User: The target is a coiled coil domain-containing protein from Acidobacteriota. Where does this 65-residue minibinder sit on it?

Target sequence: MFEKRKAYESNLEAQLAMWKADIDVLRAKAGRAEVSAKVQYDKTIDSLERTHAEAGQRLHSLQEAGDETWESLKTGTEKAWTELRDLFHHSRGKH

Starting binder: MSEVLKKLLKAKKKLLAKAEENGDEDEIYDIIDDKFVKAWKNGWDLDRLYTELKELYDDYLAENA

In silico complex, binder last:
Amino acid sequence: MFEKRKAYESNLEAQLAMWKADIDVLRAKAGRAEVSAKVQYDKTIDSLERTHAEAGQRLHSLQEAGDETWESLKTGTEKAWTELRDLFHHSRGKH
Amino acid sequence: MSEVLKKLLKAKKKLLAKAEENGDEDEIYDIIDDKFVKAWKNGWDLDRLYTELKELYDDYLAENA
């Protein structure tokens, strides 16, 4: 149980770190973009950062939870990861 | 940041940079993303996830050399 829980949490943490790096890439692109595109980049970055911060809070709560609470938090955490993943996919499709 | 996370970040960045040169960035991003989803669904240790990204990079280079 603890080994599976730890591996699961480590994978979520890794995904969160990769998404943070994606935001950094987007920010660099925004810094090089034309003025009209920069506004759209800034709005996208704000949305991603906010949702990323919320996901980080969920992961922290998951990591602190006892075993029974952990199971109840897992579904909401997975939903938050799915939503953040969809936001990153959407951000790549908009230019 | 842990050493394995540093390796994962470097591998992802290197692969996406190469894919961007070839116009494949969006496709390769989705493949990398799918590997991360598979990793947490199956409880992979992160060293295995790194191995998967390295293999993807090597295969991509061989196909696009």

Advisor: On a helical surface spanning target Ala7 to Asp22, together with Arg85, Phe88, His89 and Arg92. All structures and outcomes here are computed predictions, untested by experiment. Each mutant is compared with the reference, the best design so far.

User: Take p.Leu8Lys with p.Leu46Tyr. Binder Leu8 lies against target Met18, and Leu46 against Ser10, Asn11 and Ala14. Would this mutant beat the reference?

Advisor: Probably not; they are predicted to be about even. Lys8 still reaches Met18, presumably with its hydrocarbon stem, while Tyr46 finds no stable partner. Binder Asp33 gains hydrogen bonds, which may compensate. The reference stays.

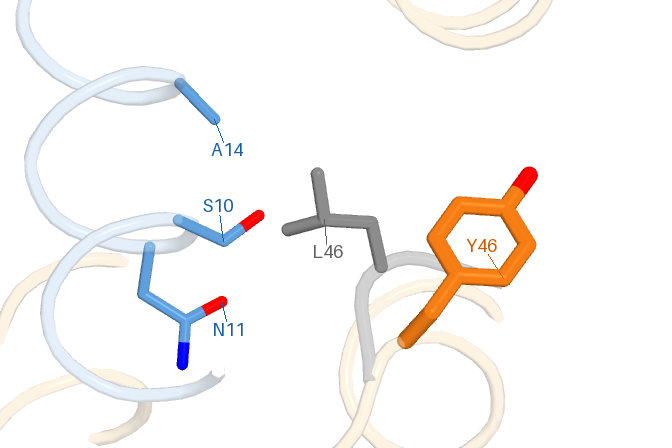
The p.Leu46Tyr change near target Ser10, Asn11 and Ala14, with the old side chain gray, the new one orange and target residues blue. Each close-up shows one of several predicted models, with close polar atoms joined by dashes; the text counts only contacts that most of the models share.

User: Binder Asp26 forms a salt bridge with target Arg92, and Ala39 a backbone hydrogen bond with Asn11. Characterise the effect of p.Asp26Glu with p.Ala39Lys.

Advisor: Unfavourable: predicted binding suffers. Glu26 loses Arg92 despite keeping its charge, and Lys39 only grazes Asn11. Either longer side chain may fit poorly.

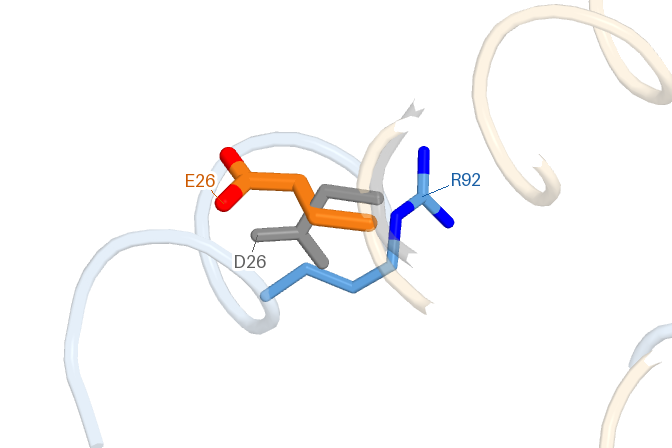
The p.Asp26Glu change beside target Arg92.

User: Do p.Leu9Met and p.Leu46Asn leave affinity intact? Binder Leu9 rests on target Met18, and Leu46 on Ser10, Asn11 and Ala14.

Advisor: No, predicted affinity drops. Met9 keeps Met18, while Asn46 trades its packing for a hydrogen bond to Asn11, perhaps a poor exchange for nonpolar cover.

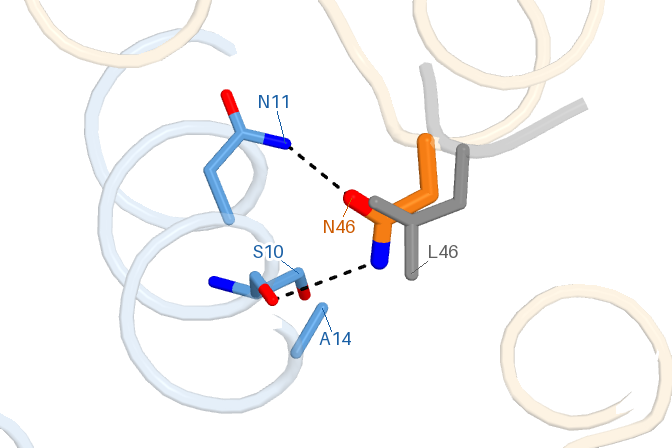
The p.Leu46Asn change near target Ser10, Asn11 and Ala14.

User: Binder Leu8 touches target Met18, and Phe36 spans Ala14, Gln15 and Met18. Do p.Leu8Phe and p.Phe36Ile weaken or strengthen the grip?

Advisor: They weaken it, in the model. Phe8 keeps Met18, but Ile36 misses Ala14, and binder Lys12 comes off Met18. The shorter, branched isoleucine may cover this patch less well.

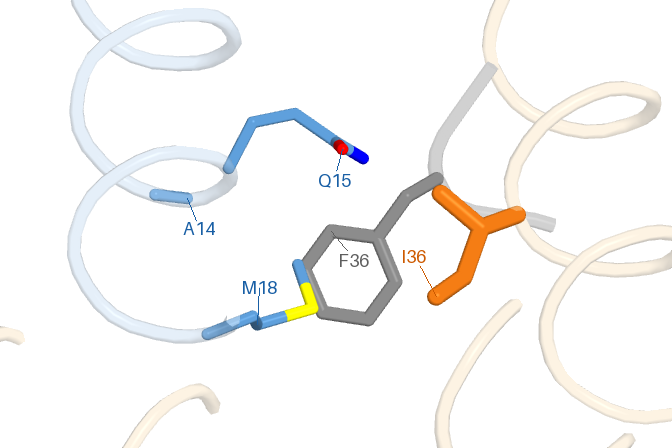
The p.Phe36Ile change near target Ala14, Gln15 and Met18.

User: Would p.Leu8Tyr with p.Leu46Ile outdo the reference? These leucines meet target Met18 and the Ser10, Asn11 and Ala14 patch, respectively.

Advisor: Probably not; it is expected to fall short. The new tyrosine holds Met18, but Ile46 disengages. Binder Lys12 again loses Met18, suggesting that a ring at position 8 crowds its neighbours.

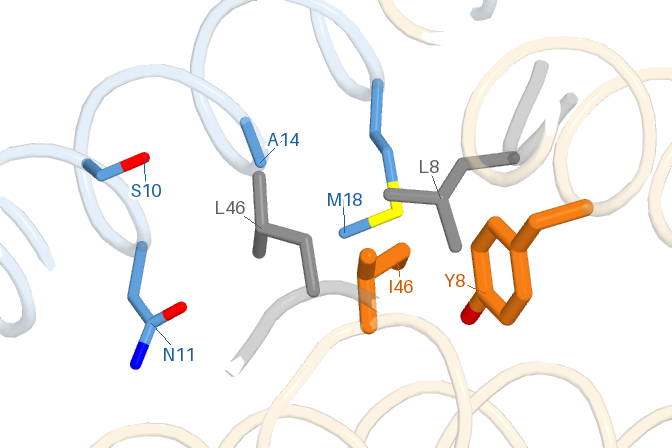
The p.Leu46Ile and p.Leu8Tyr changes with target Ser10, Asn11, Ala14 and Met18.

User: Binder Leu8 and Leu9 both press on target Met18. What is the effect of p.Leu8Asn with p.Leu9Ile?

Advisor: Unfavourable: modelled binding suffers. Both still touch Met18, but binder Phe36, Val37 and Leu46 each lose some packing, so the helices may sit differently.

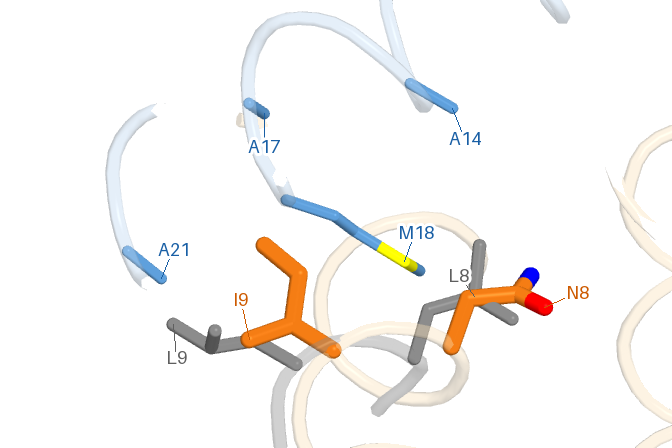
The p.Leu9Ile and p.Leu8Asn changes with target Ala14, Ala17, Met18 and Ala21.

User: Does affinity survive p.Asp26Asn with p.Phe36Tyr? Binder Asp26 pairs with target Arg92, and Phe36 covers Ala14, Gln15 and Met18.

Advisor: Yes, predicted affinity is essentially intact, and the reference stays. Tyr36 keeps the same partners. Asn26 lies against Arg92 and hydrogen-bonds to its backbone, while binder Asp33 takes over the salt bridge, possibly offsetting the lost charge.

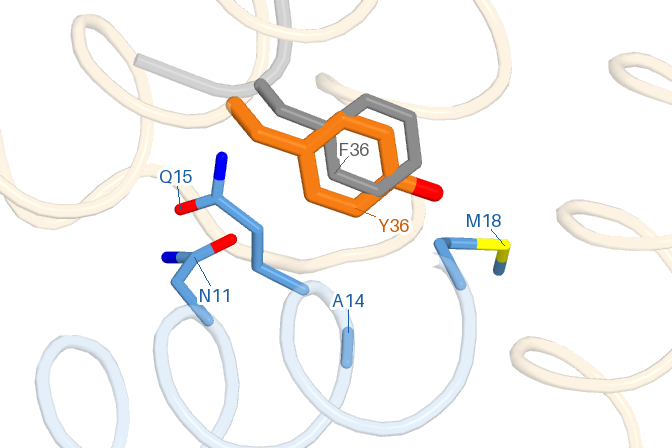
The p.Phe36Tyr change near target Asn11, Ala14, Gln15 and Met18.

User: Binder Leu5 touches target Ala14, while Lys12 touches Met18 and pairs with Asp22. Do p.Leu5Ile and p.Lys12Arg loosen or tighten the grip?

Advisor: They are predicted to tighten it, making this the new reference. Ile5 reaches Glu13 as well as Ala14, Arg12 keeps both partners, and binder Leu9 gains Ala17. Broader packing by the first helix may explain it, though neither change is isolated.

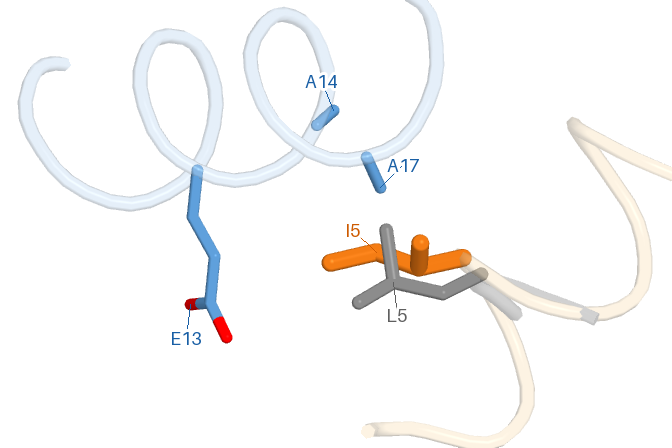
The p.Leu5Ile change near target Glu13, Ala14 and Ala17.

User: Would p.Phe36Tyr with p.Leu49Glu beat that? Binder Phe36 covers target Ala14, Gln15 and Met18, while Leu49 just brushes Asn11.

Advisor: Probably not; it falls short in the prediction. Tyr36 keeps only Met18, and Glu49 remains marginal. Since tyrosine appeared tolerated earlier, the new charge may be disturbing the binder's own packing.

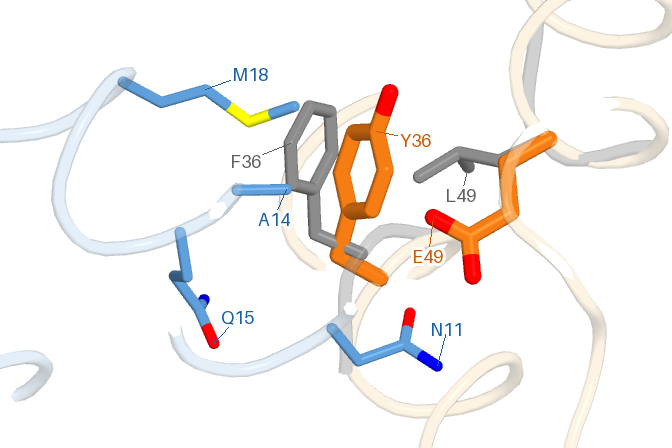
The p.Phe36Tyr and p.Leu49Glu changes with target Asn11, Ala14, Gln15 and Met18.

User: Characterise p.Glu25Thr with p.Ala39Pro. Binder Glu25 now only grazes target Arg92, and Ala39's backbone bonds to Asn11.

Advisor: Unfavourable: computed binding suffers. Thr25 has no lasting contact, and Pro39 loses the hydrogen bond. Proline tends to distort helices, which could contribute.

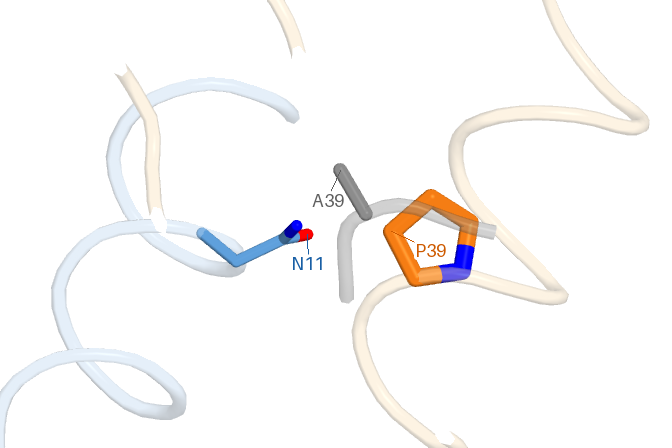
The p.Ala39Pro change beside target Asn11.

User: Binder Lys41 has no regular target partner, and Leu46 covers target Ser10, Asn11 and Ala14. Do p.Lys41Tyr and p.Leu46Tyr preserve affinity?

Advisor: No, predicted affinity drops sharply. Tyr41 stays unengaged, while Tyr46 touches only Ser10, bonding to its backbone. The earlier Tyr46 mutant held level, so these contacts don't explain so large a loss.

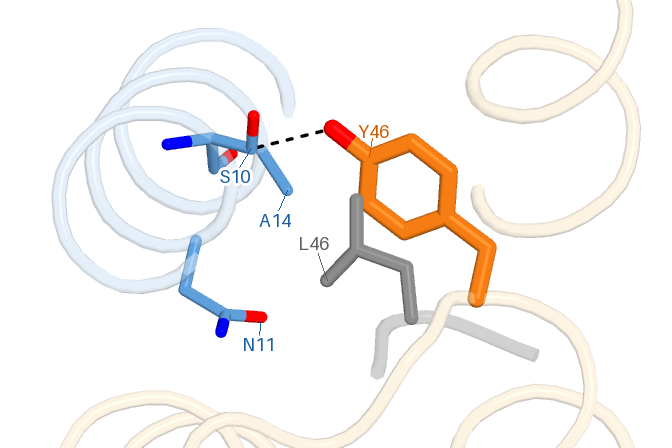
The p.Leu46Tyr change near target Ser10, Asn11 and Ala14.

User: Do p.Leu8Ile and p.Val37Thr weaken or strengthen the grip? Binder Leu8 now merely skims target Ala14, and Val37 rests on Arg85.

Advisor: They strengthen it in the model, and both carry forward. Ile8 makes no consistent contact, while Thr37 and binder Trp40 gain hydrogen bonds to Gln15. Threonine adds a hydroxyl to a valine-like shape, plausibly suiting that amide.

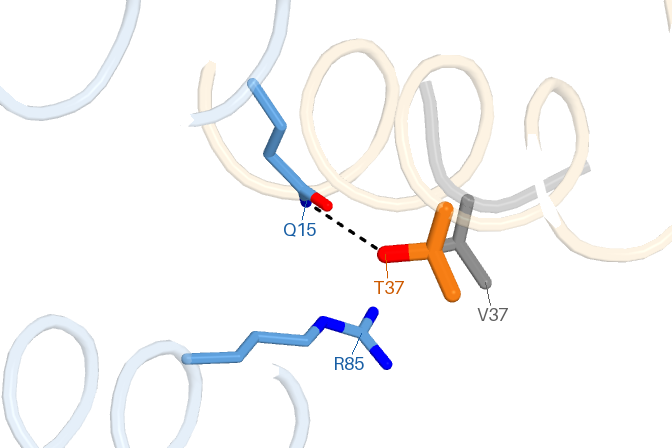
The p.Val37Thr change near target Gln15 and Arg85.

User: Binder Ile5 touches target Glu13 and Ala14. Trp40 touches target Tyr8, Asn11, Leu12, Glu78 and Trp81, and bonds to Gln15. Would p.Ile5Arg with p.Trp40Ile win?

Advisor: Probably not; it is expected to trail. Arg5 keeps Ala14 and forms a salt bridge with Glu13. Ile40 retains only Tyr8, Asn11 and Leu12, and both hydrogen bonds to Gln15 vanish. The salt bridge apparently isn't enough, though the cause is unresolved.

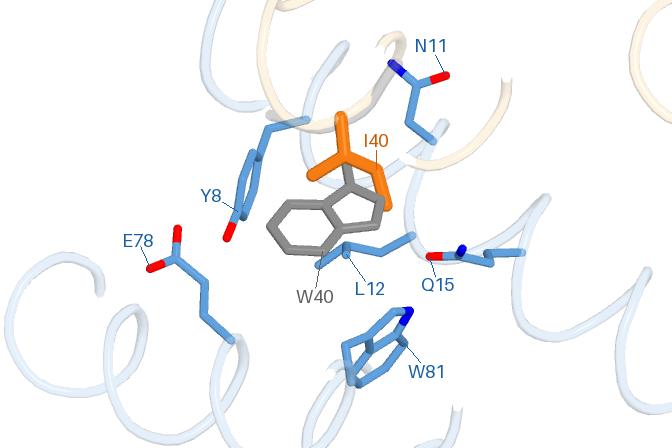
The p.Trp40Ile change with target Tyr8, Asn11, Leu12, Gln15, Glu78 and Trp81.

User: What is the effect of p.Met1Tyr with p.Ala39Asn? Binder Met1 grazes target Glu13 and Ala17, while Ala39 touches Asn11 and bonds to it through the backbone.

Advisor: Strongly unfavourable: predicted binding suffers badly. Tyr1 settles on Ala17, and Asn39 hydrogen-bonds to Asn11 but loses the packing. The bonds to Gln15 also go, so a larger residue at 39 may displace the helix end.

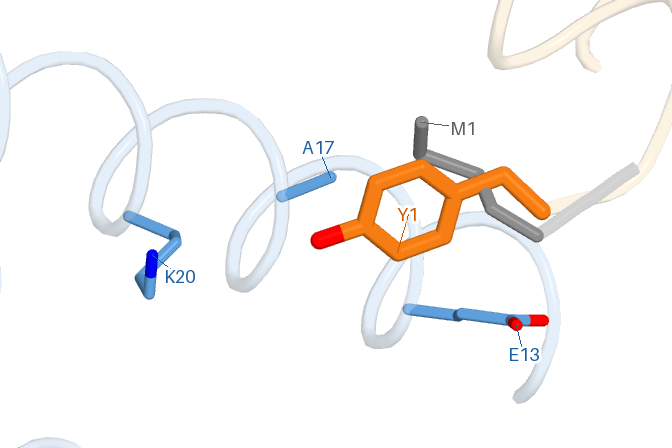
The p.Met1Tyr change near target Glu13, Ala17 and Lys20.

User: Binder Asp33 lies against target Arg85 in a salt bridge, and Trp40 touches target Tyr8, Asn11, Leu12, Gln15, Glu78 and Trp81. Do p.Asp33Thr and p.Trp40Ala leave affinity intact?

Advisor: No, predicted affinity actually increases, and this becomes the reference. Thr33 still touches Arg85, Ala40 keeps only Asn11, and binder Glu25 gains a salt bridge with Arg92. Both salt bridges to Arg85 and Thr37's bond to Gln15 disappear, so contacts alone don't explain the gain.

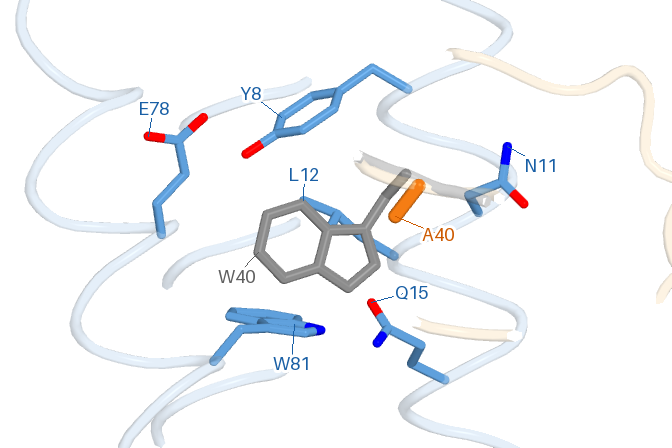
The p.Trp40Ala change with target Tyr8, Asn11, Leu12, Gln15, Glu78 and Trp81.

User: Do p.Ala39Ile and p.Gly43Glu loosen or tighten the grip? Binder Ala39's backbone bonds to target Asn11, and loop residue Gly43 skims Ala7 and Asn11.

Advisor: They are predicted to loosen it greatly. Ile39 keeps the bond and adds packing, but Glu43 has no stable contact, and binder Ala40 and Trp44 lose Asn11. Added bulk or lost glycine flexibility may reshape this turn.

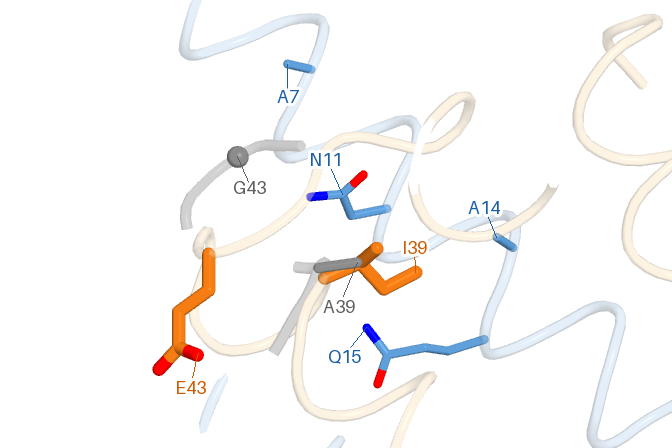
The p.Ala39Ile and p.Gly43Glu changes with target Ala7, Asn11, Ala14 and Gln15.

User: Binder Phe36 covers target Ala14, Gln15 and Met18, and Trp44's backbone bonds to Asn11. Would p.Phe36Met with p.Trp44Met beat the reference?

Advisor: Probably not; they come out about even in the prediction, so the reference stays. Both methionines preserve those contacts, although binder Ala39 loses its bond to Asn11. Flexible methionine seems able to cover the ring's patch, and a backbone bond needs no particular side chain.

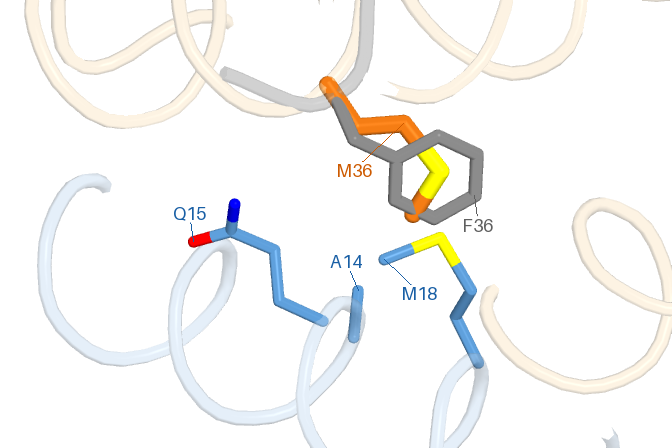
The p.Phe36Met change near target Ala14, Gln15 and Met18.

User: Which design is best overall?

Advisor: The one carrying p.Leu5Ile, p.Leu8Ile, p.Lys12Arg, p.Asp33Thr, p.Val37Thr and p.Trp40Ala. It is predicted to bind far better than the start, with a confidently modelled interface.

Final binder: MSEVIKKILKARKKLLAKAEENGDEDEIYDIITDKFTKAAKNGWDLDRLYTELKELYDDYLAENA

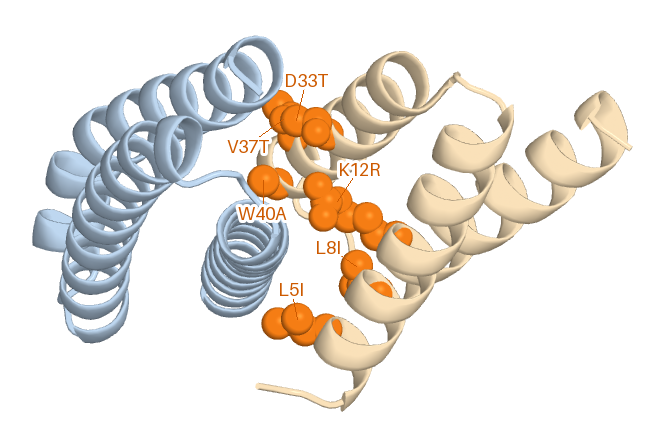
The final complex, with the target pale blue, the binder pale orange and side chains differing from the start as orange spheres.

User: What does this target want from a binder?

Advisor: The predictions favor nonpolar cover around target Ala14, Ala17 and Met18, from binder Ile5, Leu9 and Phe36, with methionine apparently acceptable at 36. Binder Leu46 covers target Ser10 and Asn11, and no mutant replacing it does better.

Around that patch, they favor matched polar partners: binder Arg12 and Tyr29 for target Asp22, acidic Glu25 and Asp26 for Arg92, and Asp30 for His89. Uncharged Thr33 suffices against target Arg85. Near target Asn11, they favor a compact turn, with small Ala39, Ala40 and Gly43 and backbone hydrogen bonds from binder positions 39 and 44.

They argue against replacing binder Ala39, against rings at position 8, and against isoleucine at 36. Because the changes come in pairs, these preferences remain inferences.